# Fitting a minibinder to a hydrophobic face of a polyketide cyclase family protein

A surface rich in phenylalanine, leucine and methionine offers few polar groups to steer a partner into place. A binder has to cover those greasy side chains with a matching shape, without stranding polar atoms away from water. That is the problem at this site on a gammaproteobacterial protein of the polyketide cyclase / dehydrase and lipid transport family. All structures and binding effects described here come from computation, and none has been measured.

Target sequence: MSSKRHQLNAAIVINRPSSEVWSVLEDFDNVYQWAPGVSKSHGIGKQALGVGHGRHCVIEGFGSLDEYITQWIEQHGFTYSISPLGPLHHSTSTWRLRALNADSTRLEVTFAYELRFGIFGKLMHVLMVRPKLEKGLPQTIKAVKARVENLTAEQTSELAMVS

Starting minibinder, 69 residues: SDLKVYEILAAVVEDKDGDVTLTITLRLRDEDGEEFEETHPLDFTGPDAKQEALNLLTFVLNMFKDFNQ

Co-folded model of the target and the binder:
Amino acid sequence: MSSKRHQLNAAIVINRPSSEVWSVLEDFDNVYQWAPGVSKSHGIGKQALGVGHGRHCVIEGFGSLDEYITQWIEQHGFTYSISPLGPLHHSTSTWRLRALNADSTRLEVTFAYELRFGIFGKLMHVLMVRPKLEKGLPQTIKAVKARVENLTAEQTSELAMVS
Amino acid sequence: SDLKVYEILAAVVEDKDGDVTLTITLRLRDEDGEEFEETHPLDFTGPDAKQEALNLLTFVLNMFKDFNQ
Repeated sequence: MSSKRHQLNAAIVINRPSSEVWSVLEDFDNVYQWAPGVSKSHGIGKQALGVGHGRHCVIEGFGSLDEYITQWIEQHGFTYSISPLGPLHHSTSTWRLRALNADSTRLEVTFAYELRFGIFGKLMHVLMVRPKLEKGLPQTIKAVKARVENLTAEQTSELAMVS
Repeated sequence: SDLKVYEILAAVVEDKDGDVTLTITLRLRDEDGEEFEETHPLDFTGPDAKQEALNLLTFVLNMFKDFNQ
């Protein structure tokens, strides 16, 4: 019996140029600096950024996972595979951004996954995991928005100090 | 309908070949207050069997913390 592939989507408008949003997302190994629940992150090996590049993430209270880029579209997005976590496996995350105009960007994220451990995995999914993902995905893209908009605010504040 | 987990029991047994069984028992209560129990034996094999079982147990216990808040 084949596993059902589950999918969650979220989108947000960020009031900054798409190049600024991309500058945060392309700093792939440093995701801990903005992502809720990621306490540590770092790059895996010496492979250059792009397809095949990996990062290791520690998720506070849940464990570690490895993520490897499977698609990289400069300035526009990426997809990465995600190692198993609890009942989740064969997980992928797809990030896309596009300029709405010179000063704003739409960011979209799709998280897709399958369940393991049979009936136990399905039970954990319904009771605990799905609700947490449904809340967590919007919070994650909101954190990107805050990070991008805070970097601009920090730059403005530094200029005020010098001037 | 809504089921709530109010207790989790776990047992980890490693055999002589390094295979691991993680048995998780969930104690559940429904909206009407009826209680029942589900027991799930989960098998892990291979060189990482023990670590994989411990990873799952840790995940389950951390999720359970949120239910008891």

In the starting model, the binder's second and third strands lie against target F117, F120 and L123. Its helix runs from target F117 and F120, past the loop at L85 to P87, to F62, M128 and K132. Each design below makes one swap in the running best and is compared with it.

## The third strand and the target's aromatic patch

The first design makes the swap L42Y, and predicted affinity decreases sharply. Binder L42 rests against target F120, whereas the tyrosine version cannot be placed reliably on the target, so its contacts are unknown. A larger ring with a polar tip may simply not fit here. Leucine stays.

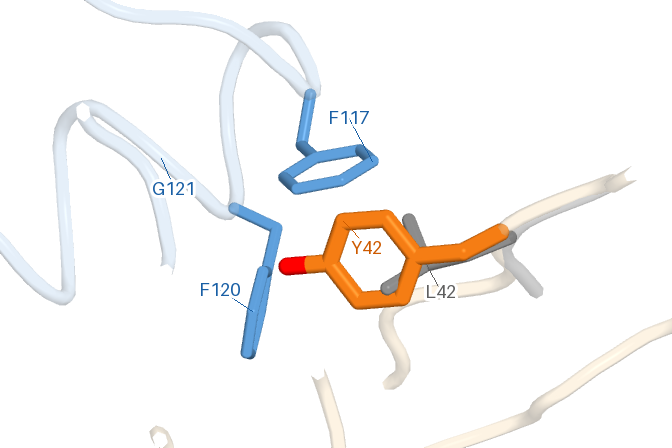
L42Y, laid onto the earlier design's pose, with the old side chain in gray, the new one in orange and target F117, F120 and G121 in blue. Dashes in these pictures mark polar contacts in a single prediction; the text follows the consensus of the predictions, so the two can differ.

With F44Y, predicted affinity also decreases greatly. Binder F44 lies against target F117, and after the swap the model settles on no trustworthy arrangement. Tyrosine adds only a hydroxyl, which suggests that this spot lacks either the room or a hydrogen-bonding partner for it. Phenylalanine is retained.

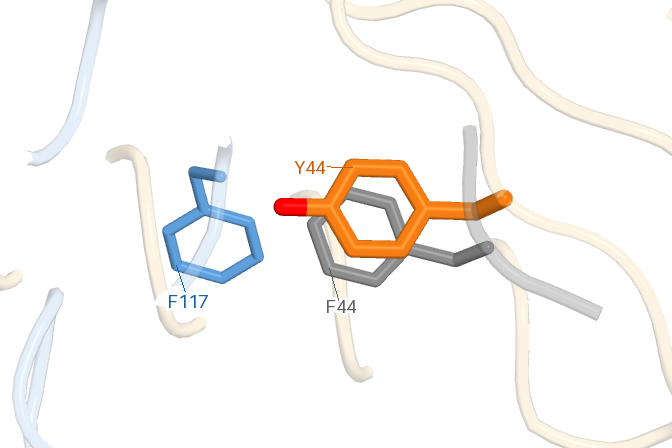
F44Y beside target F117.

The swap H40F brings a large increase in predicted affinity and becomes the running best. Histidine meets only target F120, while phenylalanine spreads across I119, F120 and L123. Elsewhere, binder V5 now reaches target M128, and binder M63 reaches target M124. A wholly nonpolar ring probably suits this greasy helix better than histidine, whose nitrogens are costly to remove from water.

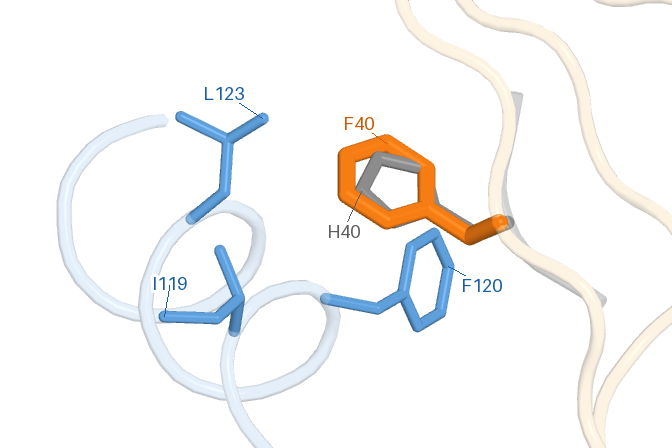
H40F with target I119, F120 and L123.

At the same position, F40Q decreases predicted affinity steeply. Glutamine keeps the contact with target F120 but gives up I119 and L123, leaving the same footprint as histidine. Both polar residues fare much worse than phenylalanine, supporting the inference that broad hydrophobic coverage matters here. F40 is carried forward.

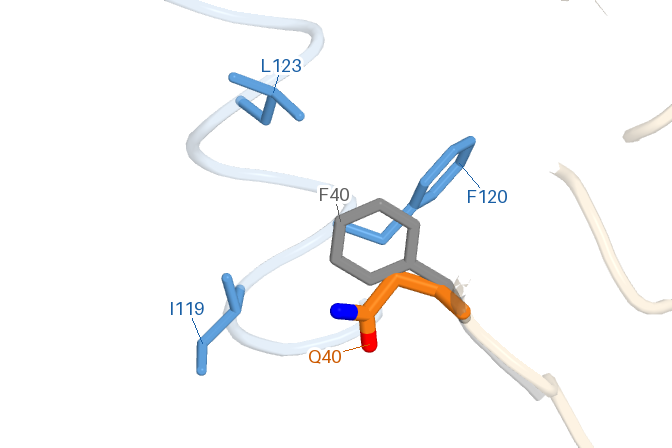
F40Q with target I119, F120 and L123.

## The rim near target G61 and the third strand

Predicted affinity increases with N62G, on the binder's helix, and this design becomes the running best. Asparagine hydrogen-bonds to the backbone of target G61 and leans on target F62, while glycine only grazes them. The contacts do not explain the gain, although binder D66 does pick up a contact with target F62. A modelled hydrogen bond evidently need not be a net benefit.

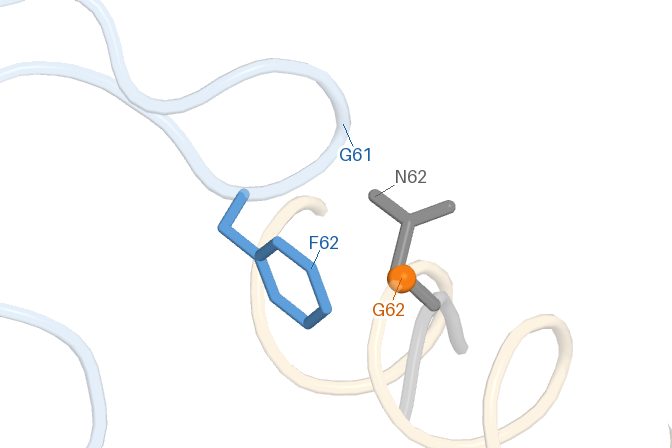
N62G near target G61 and F62.

E34K, made in the design carrying F40 and G62, leaves predicted affinity essentially unchanged. Neither glutamate nor lysine at this third-strand position keeps a steady hold on the target, which probably explains why even a charge reversal passes unnoticed. The swap is not kept.

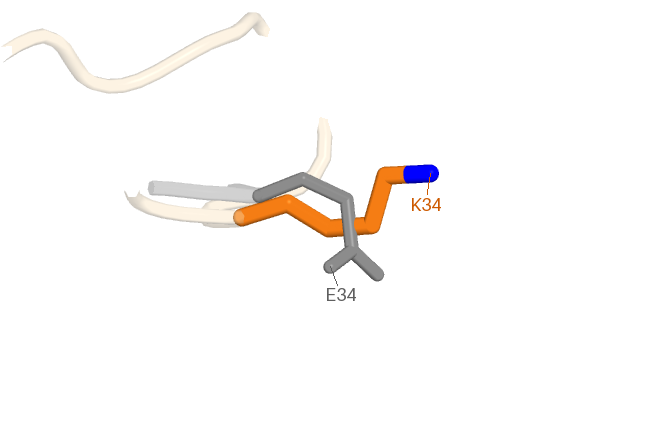
E34K, with no target residue close enough to be drawn.

A large decrease in predicted affinity follows F44R. Phenylalanine sits against target F117, but the arginine design yields no dependable pose to inspect. Arginine is long, flexible and charged, and taken with the tyrosine result, this suggests a need for a nonpolar side chain with no polar tip. Binder F44 remains.

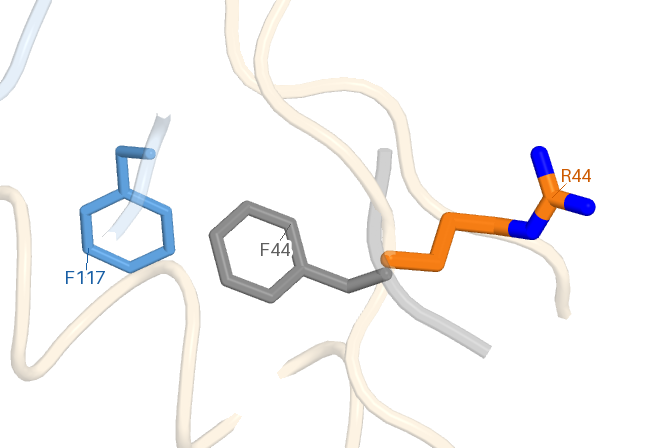
F44R beside target F117.

For K65R, predicted affinity holds about level. The binder's lysine has no lasting target contact, whereas arginine reaches the backbone of target G61 and forms a hydrogen bond. At an interface rim, such a bond may merely replace one made with water. The running best keeps lysine.

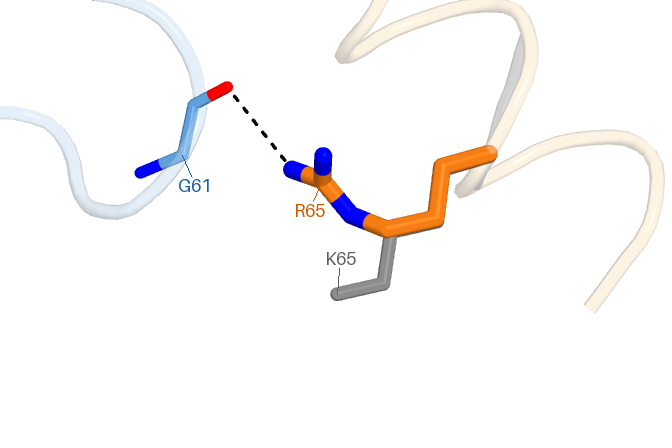
K65R near target G61.

## The helix face and the neighbouring strands

The design with L56Y shows a large decrease in predicted affinity. Binder L56 nestles among target G86, F117 and F120, and tyrosine keeps these neighbours while adding P87, R116 and M124. Binder L42 gains target F117 and binder F64 gains target M128, but binder L26 loses target L123. The bulky ring may shift the fit of the two surfaces or bury its hydroxyl unfavorably. Touching more of the target does not guarantee a better design, and leucine stays.

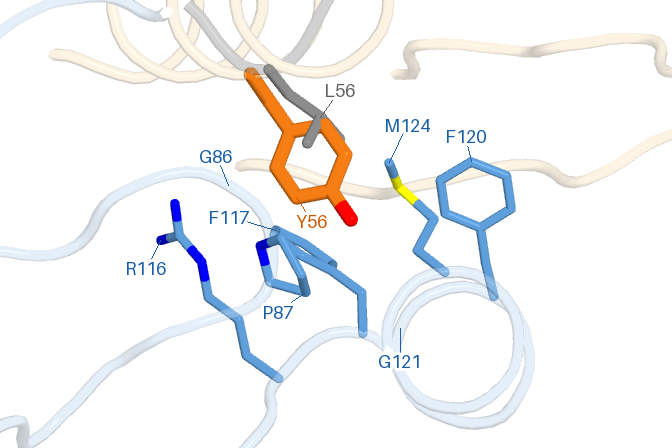
L56Y among target G86, P87, R116, F117, F120 and M124.

On the first strand, V13E makes no appreciable difference to predicted affinity. Neither valine nor glutamate engages the target consistently, so the added charge probably lies outside the binding surface. The swap is dropped.

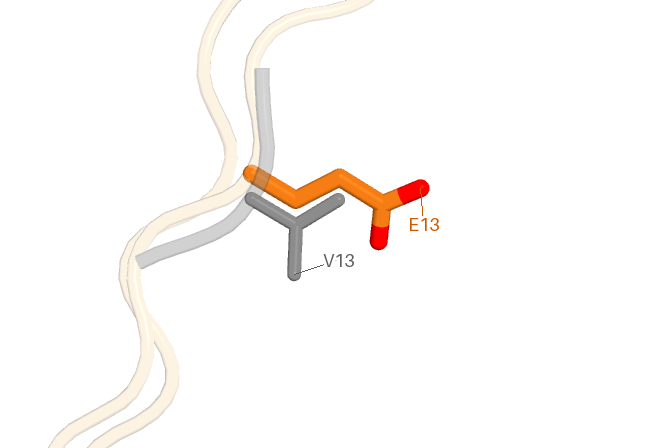
V13E, with no target residue near enough to appear.

Predicted affinity is about the same after F67I. In the running best, binder F67 touches target M128, and isoleucine does likewise. A branched aliphatic side chain seems to serve this methionine as well as an aromatic ring does. With nothing gained, F67 is retained.

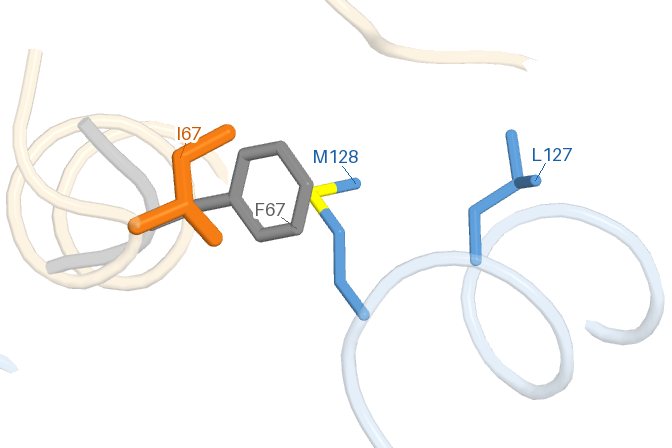
F67I with target L127 and M128.

Shortening an acidic side chain with E52D has little effect on predicted affinity. Binder E52 only brushes target R116, and aspartate makes no persistent contact. Opposite charges near each other can look important, but this pair appears to contribute little. Glutamate stays.

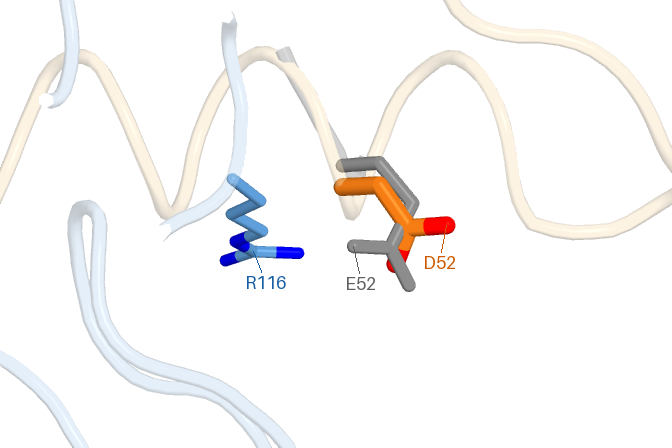
E52D near target R116.

With F59Y, predicted affinity is roughly unchanged. Either ring at binder position 59 contacts target F62, L85, G86, P87 and V129. The hydroxyl that is so costly at position 44 is tolerated here, perhaps because it can remain exposed to water. The running best keeps phenylalanine.

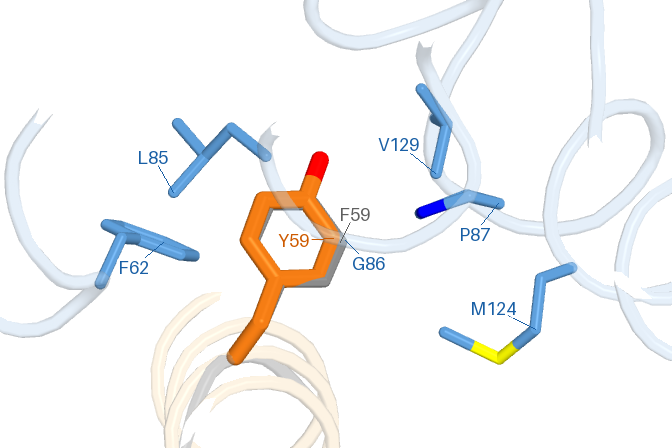
F59Y among target F62, L85, G86, P87, M124 and V129.

The second-strand swap L26M leaves predicted affinity much as it was. Leucine meets target L123, and the longer methionine also reaches F120. The added contact may be too slight to matter, or may be offset by the cost of ordering a flexible side chain. Binder L26 remains.

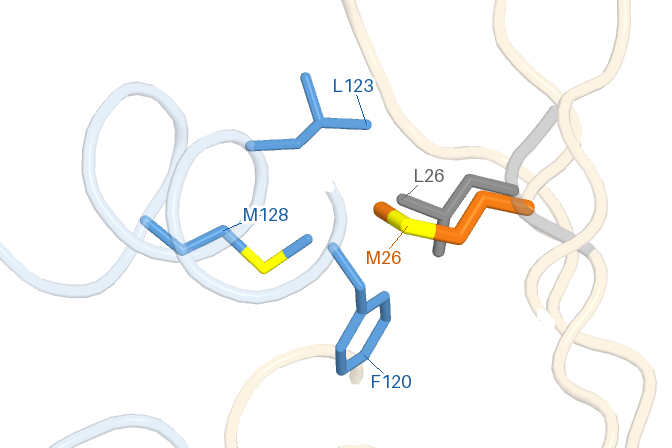
L26M with target F120, L123 and M128.

## The helix opposite target F62

M63Y decreases predicted affinity. Binder M63 fits among target F62, M124, M128, V129 and K132, whereas tyrosine retains only M128. Binder L3 also loses its contact with target L127. Methionine can probably bend into an irregular hollow that a rigid ring cannot follow, and it is kept.

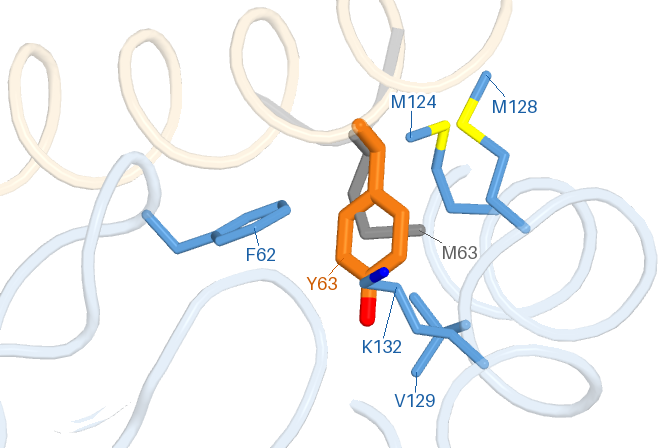
M63Y among target F62, M124, M128, V129 and K132.

After G62T, predicted affinity stays about level, so glycine remains. Where glycine skims target G61 and F62, threonine rests against both and hydrogen-bonds to the G61 backbone. Asparagine also bonds to that backbone yet fares worse than glycine, so neither the bond nor the mere presence of a side chain seems decisive. The drawback may lie in asparagine's particular shape or polarity.

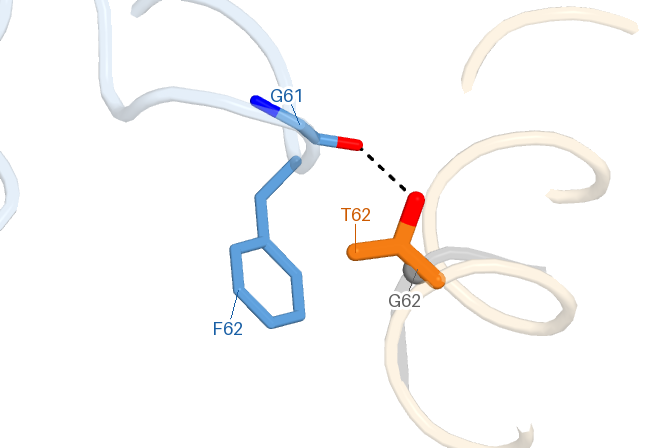
G62T near target G61 and F62.

## The whole interface

The best design overall carries H40F and N62G. Its predicted affinity is far higher than that of the starting minibinder, and its interface is modelled with confidence.

Final sequence: SDLKVYEILAAVVEDKDGDVTLTITLRLRDEDGEEFEETFPLDFTGPDAKQEALNLLTFVLGMFKDFNQ

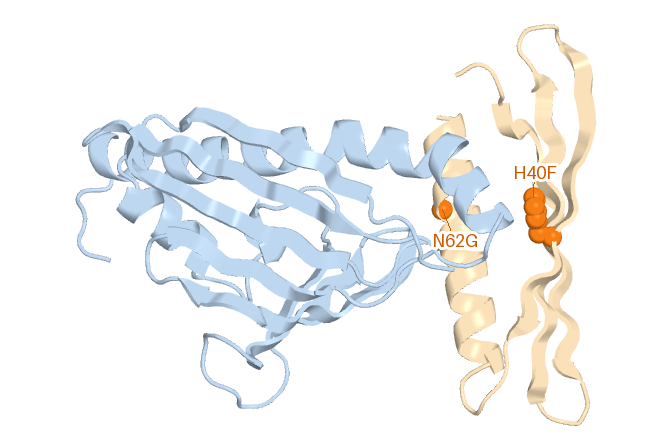
The final complex, with the target in pale blue, the binder in pale orange and the side chains that differ from the start as orange spheres.

The predictions favor a closely fitted hydrophobic surface. On the binder's third strand, that means phenylalanine at 40 to span target I119, F120 and L123, leucine at 42 against F120, and phenylalanine at 44 against F117. On the binder's helix, they favor leucine at 56, either phenylalanine or tyrosine at 59, and flexible methionine at 63. Binder D66 keeps a salt bridge with target K132, though no swap tests its value.

The edges allow more choice. Glycine or threonine suits binder position 62 better than asparagine, while 26 accepts leucine or methionine and 67 accepts phenylalanine or isoleucine. The swaps at 13, 34, 52 and 65 offer no predicted gain. The choices to avoid, according to these predictions, are histidine or glutamine at 40, arginine at 44, and tyrosine at 42, 44, 56 or 63, where extra bulk or polarity appears to spoil the fit.